Researcher: A tyrosine sits in the middle of this site, touched by both a helix and a strand of the binder. The target is a predicted metallopeptidase from Acidilobales, possibly just one domain of it, and the binder is a 63-residue minibinder.

Target: MGALITYQRDEALERAVKCVIESAGLNYIDPGRVYVIRSRGSRSRAIARIYSMPSAWRYALNMEPAYLIEFISEKFDRLTPGRKAEVIVHELLHIPMAFSGGLRPHGKYVNDRVAARIAARVDRSCLEALSLTGQQGLGR

Starting binder: DDEEYEELASRVRPLIAFLDAAGKLSGDTRRALESFLRAIERGEIEAARARRIVDALVEVRDY

Computed backbone of the complex, before any changes:
């Protein structure tokens, strides 16, 4: 049976991402303009994906720069909190320092080594929040 | 072929959610994007043309 791909906003994970932005010192990123969504049933090999709109569309829609991060639940939820923080920082590094609405490519400034170094600065409280989101945030 | 259509659809679906979260998803825009998504899912649009349209609508980086 093929999996039906579903997408859901996850407010708890979104709050954890904002915690990471702030505690990692990524001050050029507006936390109110970074949105978070989960997918389930994806066959993607990716752990996470970051999206932005090209500038022409942002202008046409009178839309300020904003970003969406998709977390592939099947891949992301099994990670340790520290690894989750590294994934989040890696995606955030794609956001240009001008907060311009484009995406920086992988390379000197966006890679696993840089992401791990920056993620090491994340507060323990953010890691605790991440561990709870991995347990279905909504569960009772 | 089916893999390419599935990949393109996987970029359009989050775009609808993105615009909705940002408060920029009008009823007309939703209908147009849903119609486009169905055309991709049904193979009713040439893959190369669908890719050019998707590339113009959204930039994506995978981890």
């Amino acid at each position: 049976m093929g999996a039906l791909i579903t997408y859901q906003r996850d407010e708890a994970l979104e709050r954890a991402v904002k915690c990471v932005i702030e505690s990692a010192g990524l001050n050029y990123i507006d936390p109110g303009r970074v949105y978070v969504i989960r997918s389930r049933g994806s066959r993607s090999r990716a752990i996470a994906r970051i999206y932005s709109m090209p500038s022409a569309w942002r202008y046409a829609l009178n839309m300020e720069p904003a970003y969406l991060i998709e977390f592939i639940s099947e891949k992301f939820d099994r990670l340790t909190p520290g690894r989750k923080a590294e994934v989040i920082v890696h995606e955030l590094l794609h956001i240009p320092m001008a907060f311009s609405g484009g995406l920086r490519p992988h390379g000197k400034y966006v890679n696993d080594r840089v992401a791990a170094r920056i993620a090491a600065r994340v507060d323990r409280s953010c890691l605790e929040a991440l561990s709870l989101t991995g347990q279905q945030g909504l569960g009772r | 072929d089916d893999e390419e259509y599935e990949e393109l659809a996987s970029r359009v679906r989050p775009l609808i959610a993105f615009l909705d979260a940002a408060g920029k998803l009008s009823g007309d825009t939703r209908r147009a994007l849903e119609s486009f998504l169905r055309a991709i899912e049904r193979g009713e649009i040439e893959a190369a043309r669908a890719r050019r349209i998707v590339d113009a609508l959204v930039e994506v980086r995978d981890y």

How do they fit together?

Modeller: The binder's first helix lies across the target's sheet near that tyrosine, Y51, and its terminal strand pairs with the target's backbone from I47 to S52. All structures and outcomes here are computed, not measured, with each mutant judged by a score for its predicted interface.

Researcher: What happens with S10→H, R13→V, L19→E and A22→T in the binder's first helix?

Modeller: That mutant is inferior to the start by the score. Originally, binder S10 hydrogen-bonds to target R49, binder R13 and L19 rest against target Y7 and M53 respectively, and binder A22 grazes target Y35 and M63. The mutant has no reliable placement. A carboxylate beside methionine may be unfavorable, but no mutation is isolated.

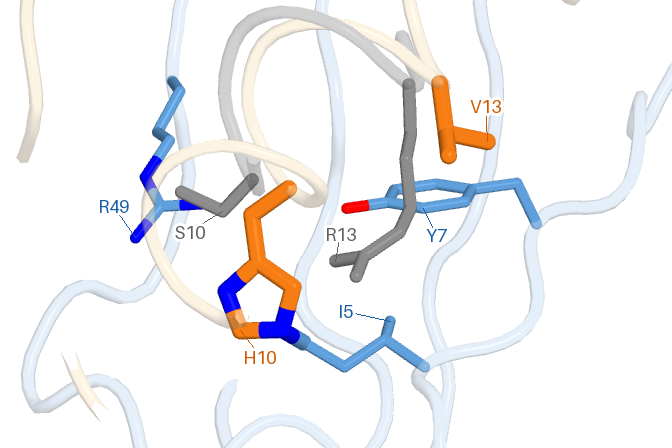
S10→H and R13→V near target I5, Y7 and R49, with old side chains gray, new ones orange and target residues blue. The close-ups each come from a single predicted structure, whose polar contacts are dashed; the text goes by what most predictions agree on, which may be fewer bonds.

Researcher: What about L15→K, F18→D, R61→K and Y63→F?

Modeller: By the score, this is also inferior, and its position is uncertain. In the starting helix, L15 meets target M53, and F18 fills a largely hydrophobic pocket including target Y35, Y51, M63 and L68. Charges probably suit neither place. On the binder's strand, R61 hydrogen-bonds to the backbone of target L103, and Y63 to target D112. Lysine has less reach and phenylalanine lacks the hydroxyl, so those mutations could contribute too.

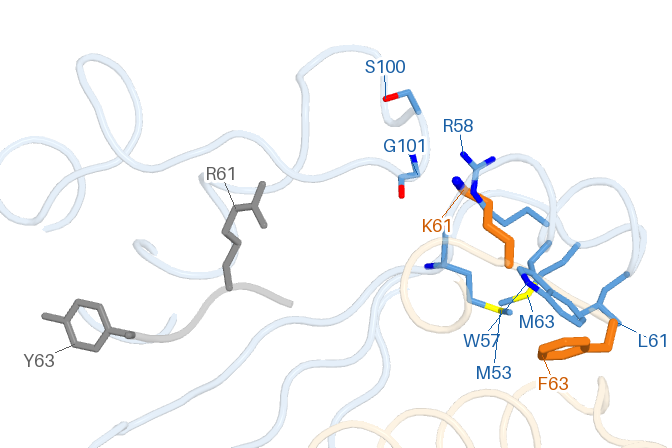
Y63→F and R61→K, with the mutant laid onto the earlier pose and target residues including M53, W57, L61 and M63 drawn.

Researcher: And L57→E alone, in the third helix?

Modeller: It is inferior by the score, so the start remains the current lead. Binder L57 lies against the target's tryptophan, which happens to share its number, W57. No dependable pose emerges with glutamate. The likely reason is that the indole ring prefers a hydrocarbon neighbor to a carboxylate that needs water.

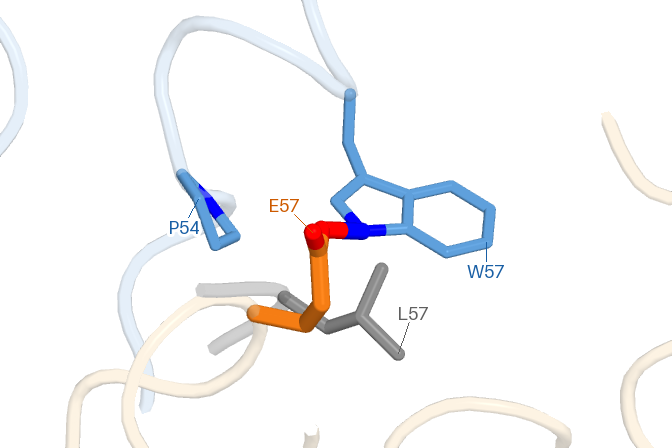
Binder L57→E beside target P54 and W57.

Researcher: How does E59→R fare, at the start of the binder's strand?

Modeller: It is far superior by the score and becomes the current lead. Both residues pair with target S52 through the backbone, but arginine also leans on target P54, plausibly using its long aliphatic stem. Elsewhere, binder F18 gains contact with target M53, binder A22 settles against target M63, and binder L57 adds a backbone hydrogen bond to target W57.

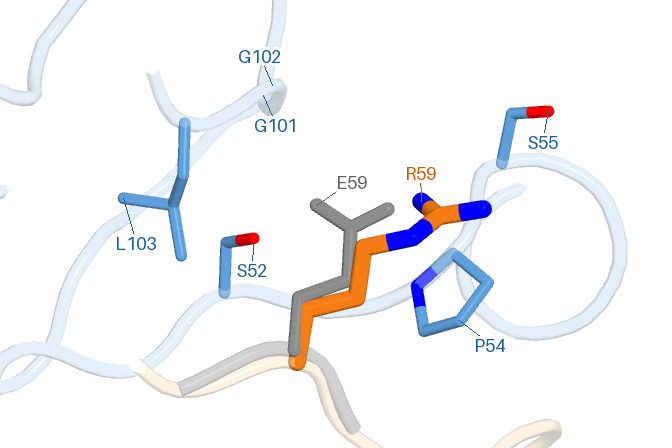
E59→R among target S52, P54, S55, G101, G102 and L103.

Researcher: With R59 carried forward, what do R11→E, L19→Y, A21→E and D55→L do?

Modeller: The score rates them far inferior, and the binder cannot be placed with confidence. In the current lead, R11 and D55 only brush the target, while L19 touches target M53 and A21 touches target R9 and Y35. Tyrosine might crowd the methionine, though the cause is unresolved. Any attraction between the new E21 and target R9 fails to rescue the combination.

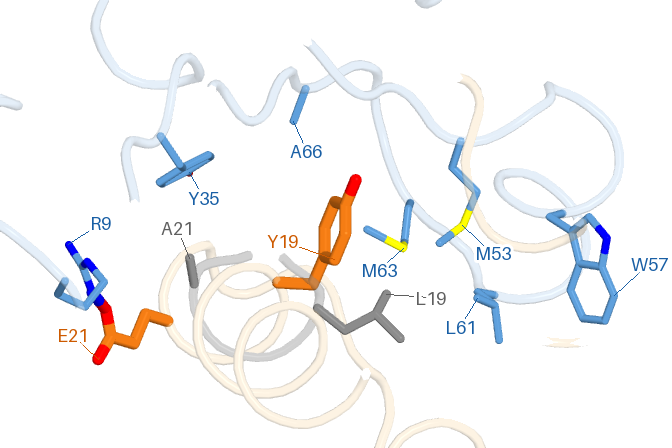
L19→Y and A21→E near target R9, Y35, M53 and their neighbors.

Researcher: Suppose the mutations are P14→A, A21→K, L57→K and R59→V.

Modeller: That set is far inferior by the score, with no trustworthy pose. It alters binder P14 against target Y7 and Y51, binder L57 against target W57, and binder R59 against target P54. It also puts a lysine where binder A21 meets target R9. Lost nonpolar contact and charge repulsion are both plausible, but cannot be separated.

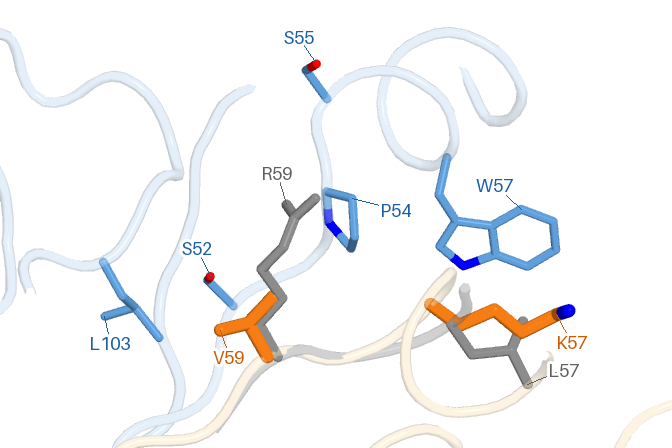
R59→V and L57→K with target S52, P54, S55, W57 and L103.

Researcher: What of A17→L, F18→Y, A22→Q and R61→H?

Modeller: Far inferior by the score, again without a settled placement. In the current lead, A17 skims target I37, F18 occupies the pocket, A22 sits against target Y35 and M63, and R61 reaches target H94 and L103. The pocket may not accommodate a hydroxyl, glutamine may be too large, or histidine may be too short to replace arginine.

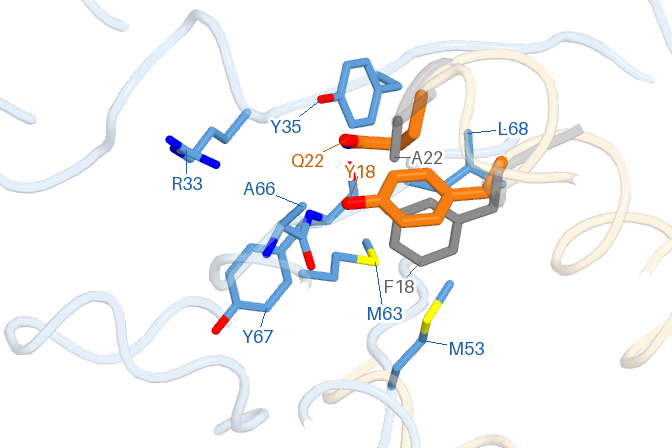
F18→Y and A22→Q, with the mutant laid onto the earlier pose, near target Y35, M53, M63 and L68.

Researcher: And R59→I by itself?

Modeller: This mutant is far inferior by the score. Isoleucine keeps the backbone pairing with target S52 and the contact with P54, and even adds target L103, so touching the proline is not enough. Binder R61 gains target I50, but binder A22 loses target M63, and binder L57 loses its hydrogen bond to target W57. Perhaps branching next to the backbone changes how the binder seats.

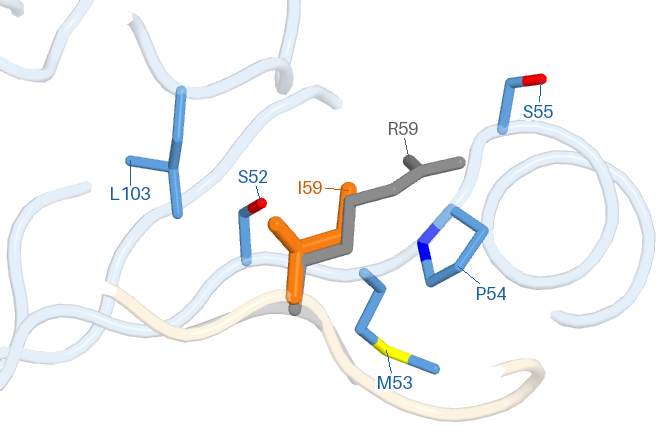
R59→I beside target S52, M53, P54, S55 and L103.

Researcher: How about E6→N, F18→L, R59→F and D62→Y?

Modeller: They come out about level by the score, so the current lead stays. Binder L18 still occupies the pocket but loses target Y51 and M53, and binder Y62 touches target A46 and R49 without aspartate's salt bridge. Meanwhile, binder N6 hydrogen-bonds to the backbone of target G2, and binder F59 spreads across target P54, G102 and L103. Gains may offset losses, so no single mutation is shown to be neutral.

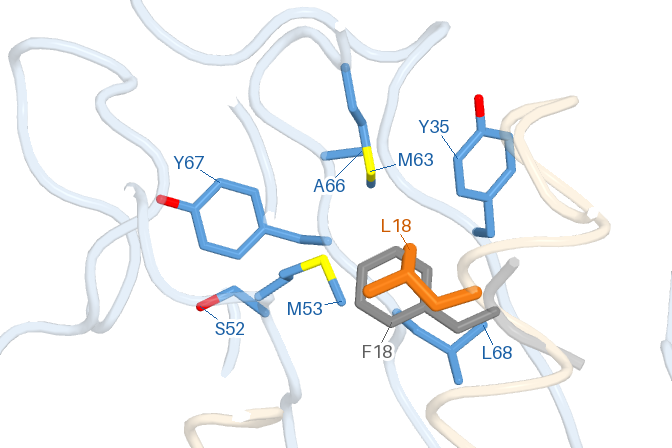
F18→L among target Y35, S52, M53, M63, A66, Y67 and L68.

Researcher: What does A21→L do, toward the end of the first helix?

Modeller: By the score it is far superior, and it joins R59 in the current lead. Leucine touches the same target residues as alanine, R9 and Y35, so the partners alone do not explain the gain. It may cover the tyrosine ring and the arginine's stem more fully.

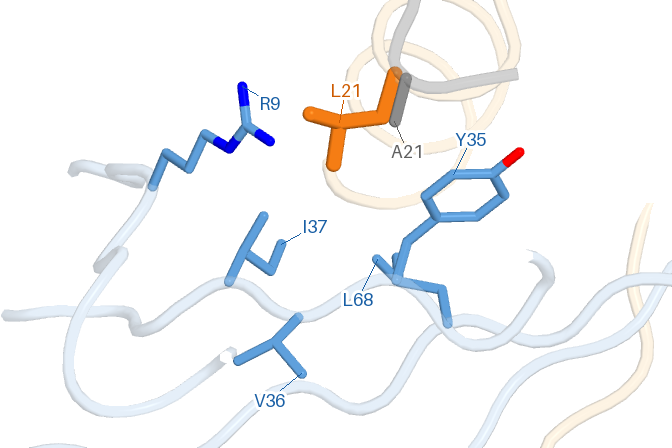
A21→L with target R9, Y35, V36, I37 and L68.

Researcher: And the charge reversal E7→K, earlier in that helix?

Modeller: The score is essentially unchanged, and the mutation is not kept. Binder E7 has only a marginal contact with target R49, and lysine makes no consistent contact. That suggests the charge here matters little in this design.

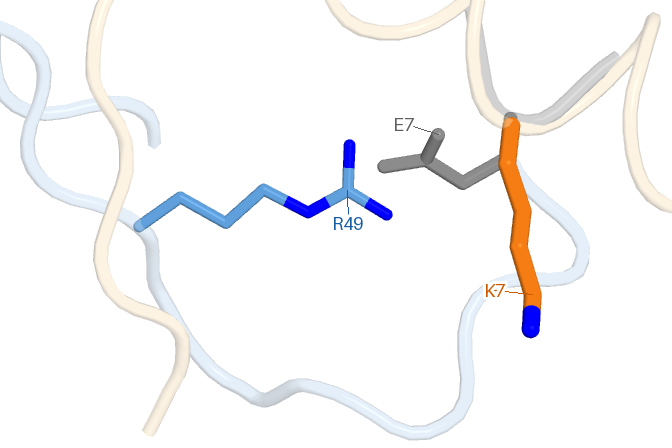
E7→K near target R49.

Researcher: What follows from R13→E, F18→M, L21→S and L57→Y?

Modeller: The result is far inferior by the score, and its pose is unresolved. These mutations replace the binder's contacts with target Y7, the pocket, the R9 and Y35 patch, and W57 all at once. Serine offers much less nonpolar surface than leucine, and methionine lacks phenylalanine's flat ring, but either explanation is only an inference.

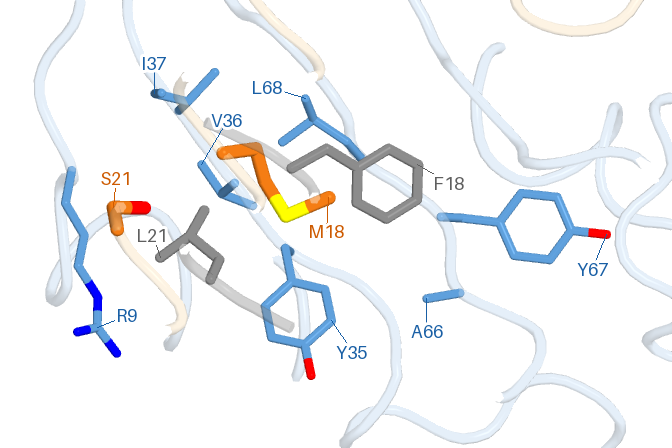
F18→M and L21→S near target R9, Y35, I37, A66 and L68.

Researcher: What about V60→P, within the binder's strand?

Modeller: It ranks far inferior by the score. Valine rests on target R49 and Y51, whereas proline holds no steady contact, and the binder shifts. Binder S10 loses its hydrogen bond to target R49, and binder F18 loses target M63, although some new contacts form elsewhere. Proline restricts the backbone and lacks an amide hydrogen, so it probably distorts the strand.

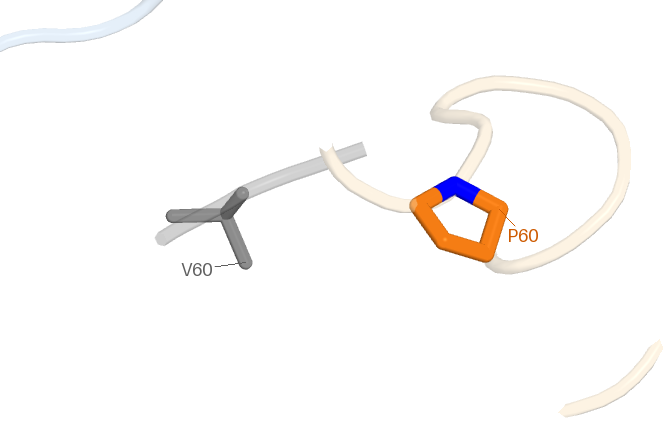
V60→P, with the old binder laid onto the new pose and no target residue close enough to be drawn.

Researcher: Take L21→F, K24→T, A56→L and R61→Y together.

Modeller: Together they are far inferior by the score, and no reliable arrangement is predicted. In the current lead, loop residue K24 hydrogen-bonds to the backbone of target N62, as R61 does to that of target L103. Their replacements may not reproduce those bonds. Extra bulk could also matter, at binder position 21 against target R9 and Y35, or at 56 beside target P54 and W57.

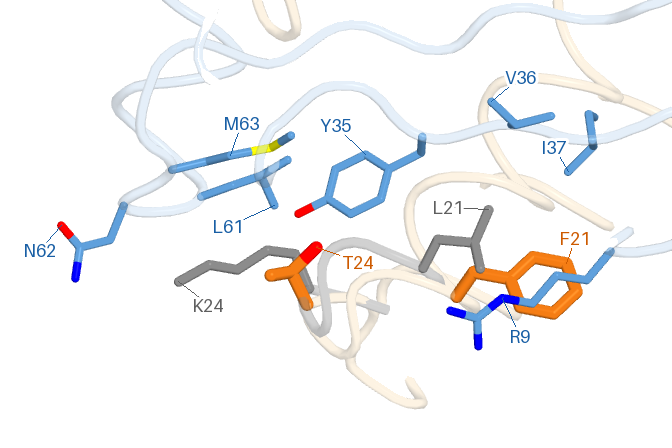
L21→F and K24→T, with the mutant laid onto the earlier pose, near target R9, Y35, L61, N62 and M63.

Researcher: How do P14→M, D55→I, L57→W and D62→H compare?

Modeller: The score places them far inferior to the current lead. Binder M14 adds target I37 and E70, the new tryptophan still meets target W57, and binder I55 makes no lasting contact. Binder H62 stays against target A46 and R49 but gives up the salt bridge. Binder R59 also loses target P54, and binder R61 its hydrogen bond to target L103. These losses along the strand may outweigh the additions.

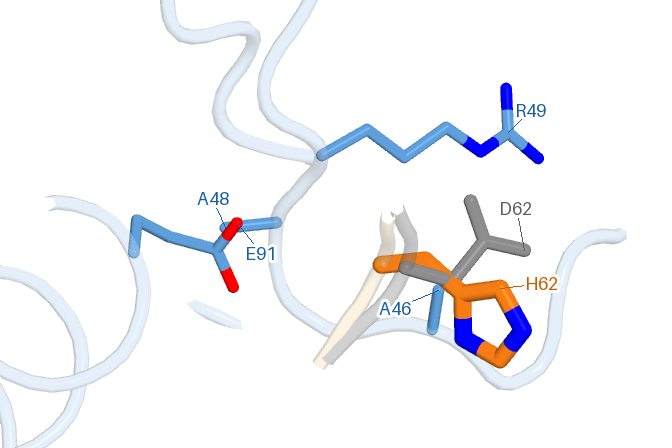
D62→H beside target A46, A48, R49 and E91.

Researcher: And D1→S, A17→M, L21→A and E41→Q?

Modeller: This mutant is superior by the score and becomes the current lead. Where binder A17 only grazes target I37, methionine lies against target Y7, Q8 and I37. Binder position 21, alanine again, keeps target Y35 but loses R9, while binder positions 1 and 41 have no steady contact before or after. Binder E6 and E7 gain salt bridges to target R43 and R49 respectively, though binder L15 loses target M53 and binder R61 its bond to target L103. M17 is a plausible contributor, but its effect is not isolated.

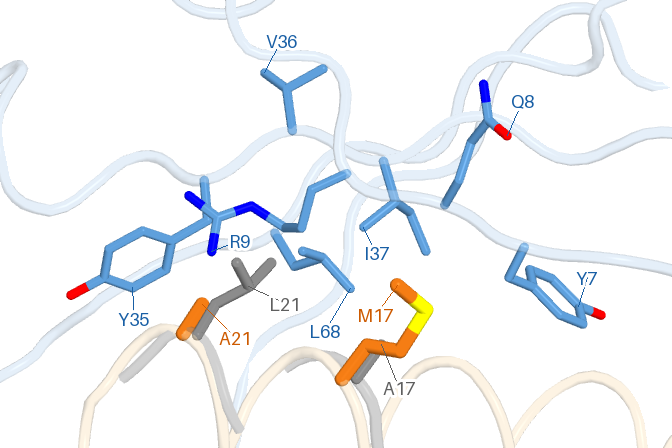
L21→A and A17→M with target Y7, Q8, R9, Y35 and I37.

Researcher: Which design is best overall?

Modeller: That one, which carries D1→S, A17→M, E41→Q and E59→R relative to the start. It is far superior to the start by the score, and its predicted interface is confident.

Final binder: SDEEYEELASRVRPLIMFLDAAGKLSGDTRRALESFLRAIQRGEIEAARARRIVDALVRVRDY

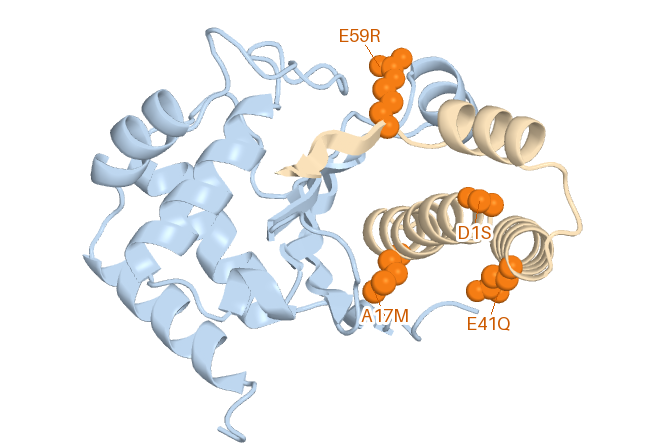
The whole final complex, with the target pale blue, the binder pale orange and side chains that differ from the start as orange spheres.

Researcher: So what does this target want from a binder?

Modeller: The predictions favor a strand whose positions 59, 61 and 63 pair with the target's backbone. Arginine is preferred to glutamate or isoleucine at 59, with phenylalanine tolerated in one combination, and valine is preferred to proline at 60. The best design also keeps R61 against target H94 and L103, D62 paired with target R49, and Y63 bonded to target D112, though none is varied alone.

On the first helix, they favor a hydrophobic residue at 18, such as phenylalanine, for the pocket beside target Y51. They also favor more nonpolar bulk nearby, either leucine at 21 against target R9 and Y35 or, less certainly, methionine at 17 against target Y7 and I37. Leucine at binder position 57 suits the target's tryptophan. For predicted binding, the clearest things to avoid are glutamate at 57 or 59, isoleucine at 59 and proline at 60.